A phenylalanine in a surface loop was the landmark of this site on the UBX domain of Arabidopsis thaliana plant UBX domain-containing protein 10. The starting design, a 90-residue minibinder, gathered side chains from its third and fourth helices around that ring.

Target sequence: KGPDVTQVLVRFPNGERKGRMFKSETKIQTLYDYVDSLGLLDTEEYSLITNFPRTVYGRDKESMSLKDAGLHPQASLFI

Starting binder: NNFRKILGLSEESLKTIRRLTEEEVIIFIKSGDYSEKSKNFAMQRVFDRVVDYLQDNLGISYSKIMAHEEDLEALIEFLFKETLRRLKSQ

Predicted complex (target, then binder):
Amino acid sequence: KGPDVTQVLVRFPNGERKGRMFKSETKIQTLYDYVDSLGLLDTEEYSLITNFPRTVYGRDKESMSLKDAGLHPQASLFI
Amino acid sequence: NNFRKILGLSEESLKTIRRLTEEEVIIFIKSGDYSEKSKNFAMQRVFDRVVDYLQDNLGISYSKIMAHEEDLEALIEFLFKETLRRLKSQ
Repeated sequence: KGPDVTQVLVRFPNGERKGRMFKSETKIQTLYDYVDSLGLLDTEEYSLITNFPRTVYGRDKESMSLKDAGLHPQASLFI
Repeated sequence: NNFRKILGLSEESLKTIRRLTEEEVIIFIKSGDYSEKSKNFAMQRVFDRVVDYLQDNLGISYSKIMAHEEDLEALIEFLFKETLRRLKSQ
């Protein structure tokens, strides 16, 4: 993977784990679009959360890039 | 509450969690990058591996694990720091 690529893992409430690579300049909005597109959730009322430190990337942060959000080069998010 | 007590984790399960922690601490030490960001990534990797272990090997549901995710985070931070101190003192 290239130096501008971010590996993202998302953990879903049903126990599924989905991974995908994104460019580090990708907006968090794209993460939400990806998650919604998978069809694993029956709601749009959720937030993406990570640990160390615990951070909530709410819809209010959709314009932030993955890099600026501190998610590059690797992020693990749960719902 | 203590994460291990709440979930009723056996001594063997705790040994596994400590082993997973030690593996990531060793990688962190060998990386040569001791920044807080690097340490946070290492602890996140431990968290991910422990959640996988609890789900895949012990059959504990995602909802039960994540209901106590802050307790798990605290446990991992404790084990990571304890292990790091121990290995650096050798």

Besides this residue, Phe52, the target offered a second ring at Phe78, exposed backbone groups, and the positive charges of Arg11, Arg17 and Arg54. Every structure and effect on binding described here was computed, not measured.

## Step 1: position 56

Bearing Asp56 to Gln, the binder was predicted to bind about as strongly as before. This helix 3 residue gave up its salt bridge to target Arg17, which suggested that the pairing was dispensable. The starting design remained the running best.

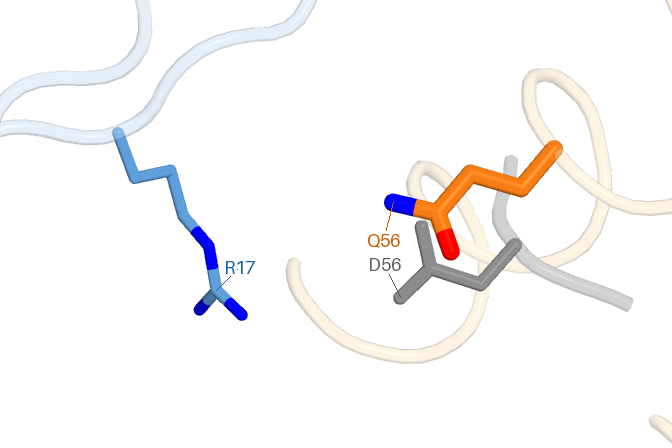
Asp56 to Gln near target Arg17, with the old side chain gray, the new one orange and target residues blue. Dashes in these pictures mark polar contacts in a single prediction; the text follows the consensus of the predictions, so the two can differ.

## Step 2: position 44

Gln44 to Glu, in helix 3, strengthened predicted binding. The glutamine had hydrogen bonded to the backbone of target Asn51. Glutamate also bonded there, added bonds to the Asn51 side chain and Phe52 backbone, and rested against Thr50. With two accepting oxygens, a carboxylate plausibly suited this loop's hydrogen bond donors. Glu44 was carried forward.

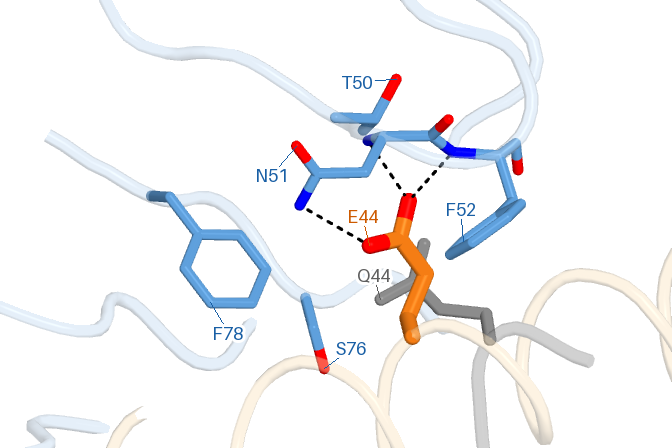
Gln44 to Glu with target Thr50, Asn51 and Phe52.

## Step 3: positions 44, 69 and 70

Together, Glu44 to Phe, Glu69 to Tyr and Glu70 to Gln were expected to weaken the complex greatly. Phe44, whose ring cannot form those hydrogen bonds, left the loop for target Ser76, Leu77 and Phe78. Both helix 4 mutations removed salt bridges to target Arg54. Any of these losses could have contributed, and the set was dropped.

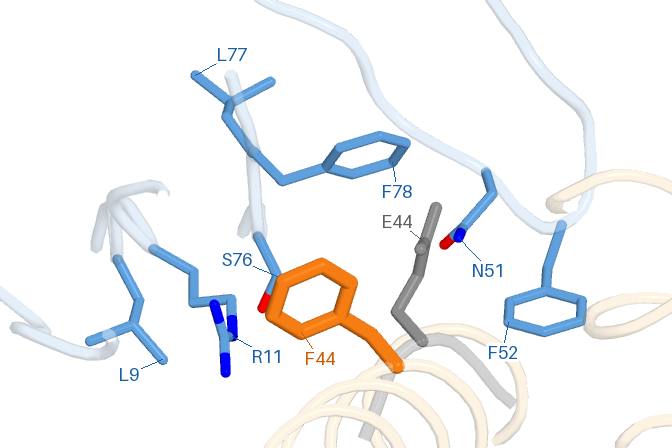
Glu44 to Phe with target Asn51, Phe52, Ser76, Leu77 and Phe78.

## Step 4: position 62

Tyr62 to Trp seemed to hurt modelled binding badly. The helix 4 tyrosine had lain against target Pro13 and hydrogen bonded to the backbone of Ile79. Tryptophan kept only the proline contact. Its larger ring may have fitted poorly, since the missing bond alone need not explain so large a drop. Tyr62 stayed.

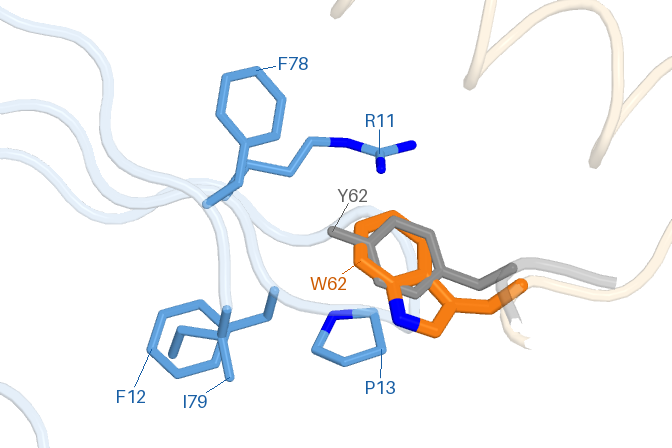
Tyr62 to Trp with target Pro13, Phe78 and Ile79.

## Step 5: positions 48, 62 and 73

With Asp48 to Phe, Tyr62 to Phe and Glu73 to Asp, the binder was predicted to bind far less strongly. Asp48 had paired with target Arg11 and Arg17, Tyr62 had bonded to target Ile79, and Glu73 had leaned on target Asn51 and Phe52. The mutant could not be placed reliably, so no new contacts could explain the result. It was discarded.

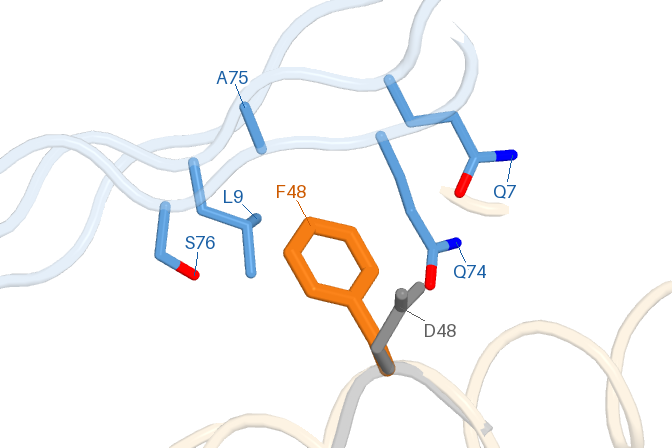
Asp48 to Phe, with the old binder laid onto the new pose, near target Gln7, Leu9 and Ser76.

## Step 6: positions 40, 44 and 62

Asn40 to Tyr, Glu44 to Arg and Tyr62 to Phe left predicted binding about as it was, although the pose shifted. Tyr40 extended a contact with target Phe52 to Pro53. Arg44 still bonded to the backbone of target Asn51 and Phe52, so that loop could engage either charge. Phe62 lost the Ile79 bond but touched target Arg11, Phe12, Pro13 and Phe78. Gains and losses may have cancelled, and the running best was unchanged.

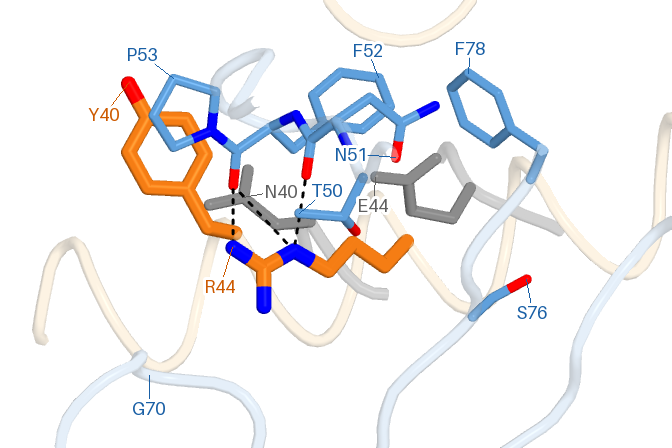
Glu44 to Arg and Asn40 to Tyr with target Asn51, Phe52 and Pro53.

## Step 7: position 48

Asp48 to Trp was expected to weaken the complex. On helix 3, tryptophan lay against target Arg11 and Phe78 in place of salt bridges to Arg11 and Arg17. Farther along the helix, binder Lys37 and Phe41 lost contacts, hinting that the added bulk had disturbed its seating. The mutation was not kept.

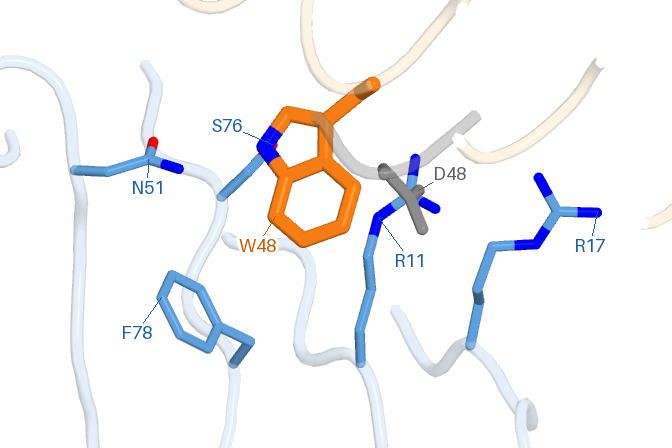
Asp48 to Trp with target Arg11, Arg17 and Phe78.

## Step 8: positions 5, 41 and 73

Lys5 to Asn, Phe41 to Gln and Glu73 to Gln appeared to hurt computed binding severely. Position 5, in helix 1, made no lasting target contact either way. Gln41 traded packing against target Gln74 and Ala75 for backbone bonds to His72 and Gln74, while Gln73 bonded to the target Asn51 backbone. Binder Glu44 lost its bond to the Asn51 side chain, a possible cost, but no single mutation could be blamed. All three were dropped.

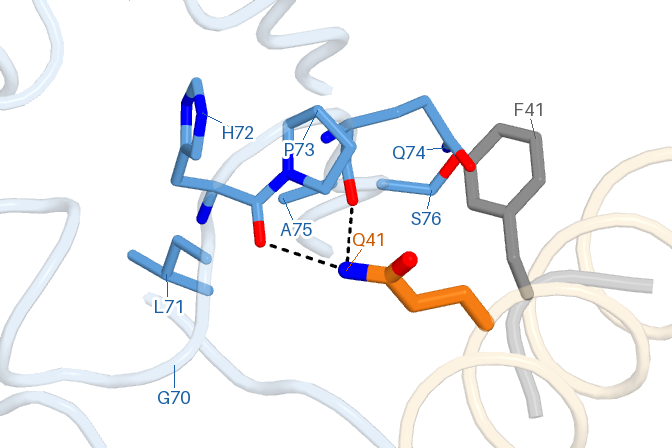
Phe41 to Gln with target His72, Gln74 and Ala75.

## Step 9: positions 37, 63 and 70

Carrying Lys37 to His, Ser63 to Arg and Glu70 to Leu, the binder was predicted to bind more strongly. In helix 3, position 37 moved from target Gly70 and His72 to touch Pro73 and bond to the Gln74 backbone. Arg63, like the serine, had no stable partner. Leu70 still lay against target Arg54, suggesting that nonpolar contact could serve there without a salt bridge. The three entered the running best together.

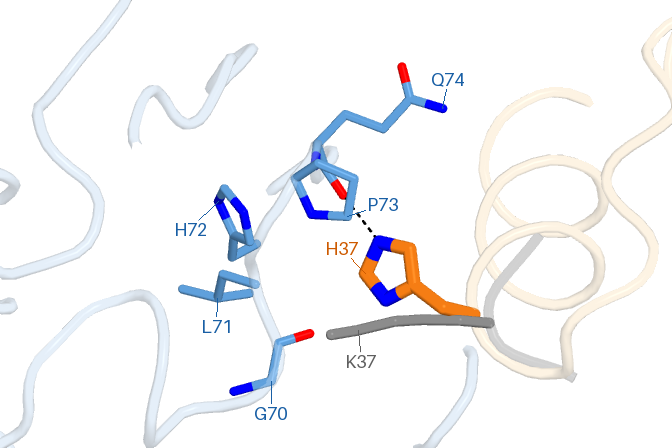
Lys37 to His with the target stretch from Gly70 to Gln74.

## Step 10: positions 40, 41 and 48

Asn40 to Val, Phe41 to His and Asp48 to Trp sharply weakened predicted binding. Val40 only grazed target Phe52, and His41 lost target Ala75. Trp48 exchanged its salt bridges for packing against target Leu9, Arg11, Arg17 and Ser76. The result agreed with bulk being unwelcome at position 48, though the other mutations may have shared the cost. None was retained.

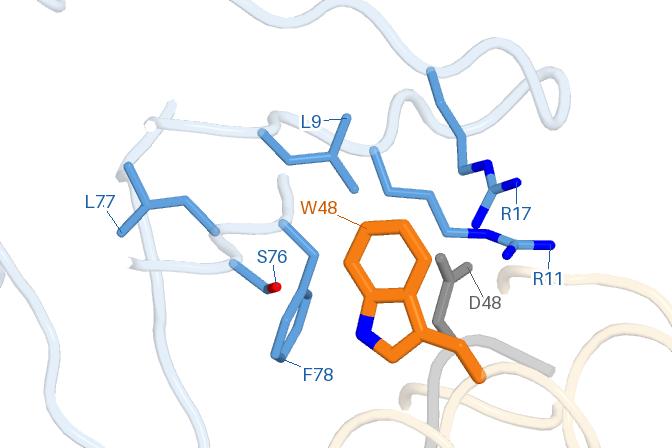
Asp48 to Trp with target Leu9, Arg11, Arg17 and Ser76.

## Step 11: positions 41, 48 and 77

Phe41 to Gln, Asp48 to Ala and Glu77 to Arg were expected to strengthen the complex slightly. Gln41 replaced ring packing with a bond to the target Gln74 backbone. In helix 4, Arg77 settled against target Phe52, which the glutamate had hardly reached; arginine often pairs well with aromatic rings. Ala48 made little contact, so the aspartate's salt bridges were apparently expendable in this combination. All three were carried forward.

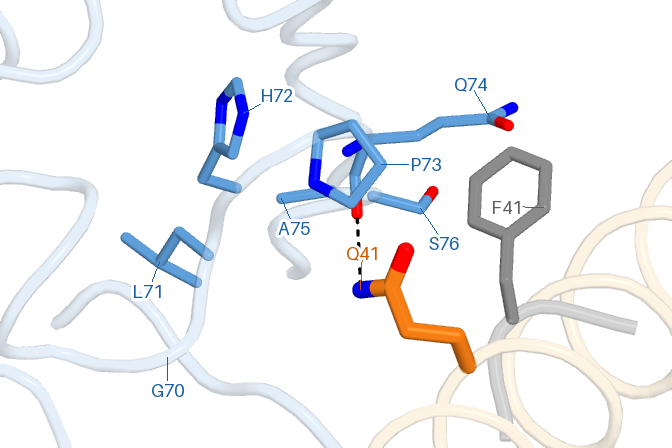
Phe41 to Gln with target Pro73, Gln74 and Ala75.

## Step 12: positions 54, 69 and 73

Leu54 to Met, Glu69 to Ala and Glu73 to Ala seemed to help modelled binding. Binder position 54, in helix 3, had no persistent target contact before or after. Ala69 gave up a salt bridge to target Arg54, while Ala73 still touched target Phe52. Binder Glu44 regained a bond to target Asn51 that it had lost in the previous step. Removing nearby negative charges may have let it settle, although no mutation was tested alone. This became the running best.

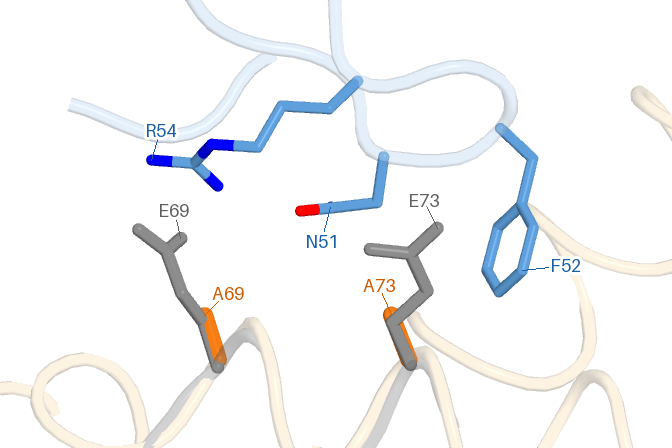
Glu73 to Ala and Glu69 to Ala with target Asn51, Phe52 and Arg54.

## Step 13: positions 37, 48 and 63

With His37 to Lys, Ala48 to Ser and Arg63 to Lys, the binder's predicted affinity was about the same. Lys37 kept the contacts that histidine had by then made with target Gly70 and His72, and Lys63 likewise kept one with target Pro13. Ser48 added hydrogen bonds to target Arg11 and Ser76, yet the set brought no clear gain and was not adopted.

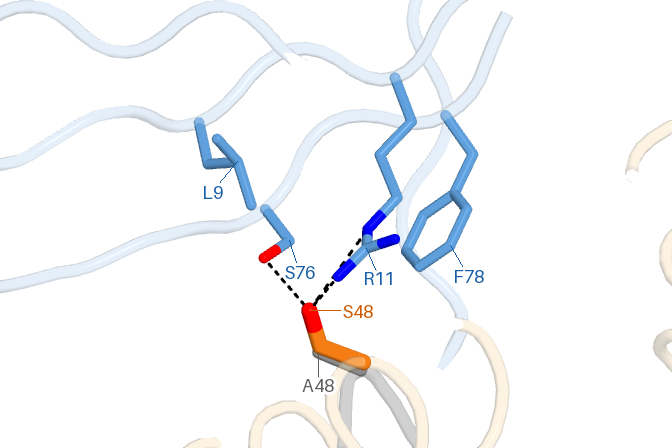
Ala48 to Ser with target Arg11, Ser76 and Phe78.

## Step 14: positions 37, 45 and 56

His37 to Thr, Arg45 to Ser and Asp56 to Tyr, all in helix 3, greatly weakened computed binding. The shorter Thr37 lost the backbone bond to target His72. Ser45 hydrogen bonded to target Gln74 where arginine had packed, and Tyr56 swapped the target Arg17 salt bridge for a bond to the Gly15 backbone. Lost reach at position 37 was one possible cause. The running best stood.

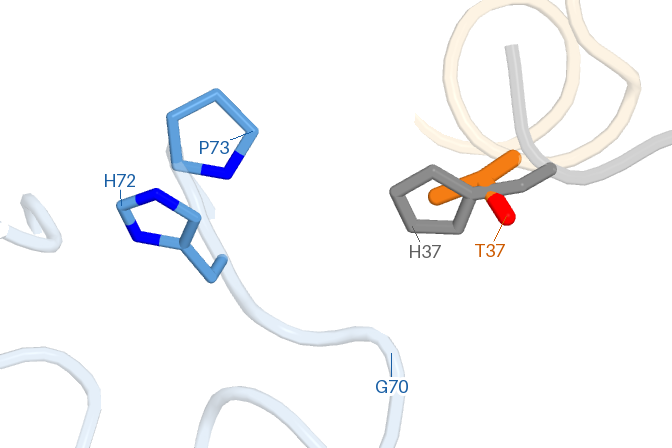
His37 to Thr with target Gly70, His72 and Pro73.

## What the predictions favored

The overall best came from step 12 and was predicted to bind far better than the start, with a confidently modelled interface. It carried Lys37 to His, Phe41 to Gln, Gln44 to Glu, Asp48 to Ala, Leu54 to Met, Ser63 to Arg, Glu69 to Ala, Glu70 to Leu, Glu73 to Ala and Glu77 to Arg.

Final binder: NNFRKILGLSEESLKTIRRLTEEEVIIFIKSGDYSEHSKNQAMERVFARVVDYMQDNLGISYRKIMAHALDLAALIRFLFKETLRRLKSQ

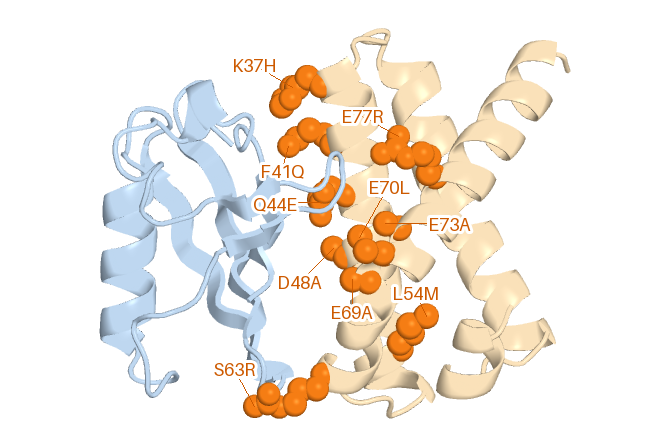
The final complex, with the target pale blue, the binder pale orange and side chains that differ from the start as orange spheres.

The predictions favored surrounding target Phe52, here with binder Asn40, Met43, Phe47, Ala73, Ile76 and Arg77, and hydrogen bonding to its loop from a long polar side chain at position 44. Glutamate there gave the only gain traced to a single mutation. Binder Phe47, Val51, Tyr62 and Met66 covered target Phe78, while binder Asp52 paired with target Arg11 and Arg17.

Evidence from combined mutations supported histidine or lysine at binder position 37 to reach the target backbone, a small residue at 48, and uncharged residues such as alanine at 69 and 73 and leucine at 70. Several salt bridges appeared dispensable despite the target's arginines. The predictions argued against tryptophan at 48 or 62 and, less certainly, against phenylalanine at 44 or 48 and a short side chain at 37.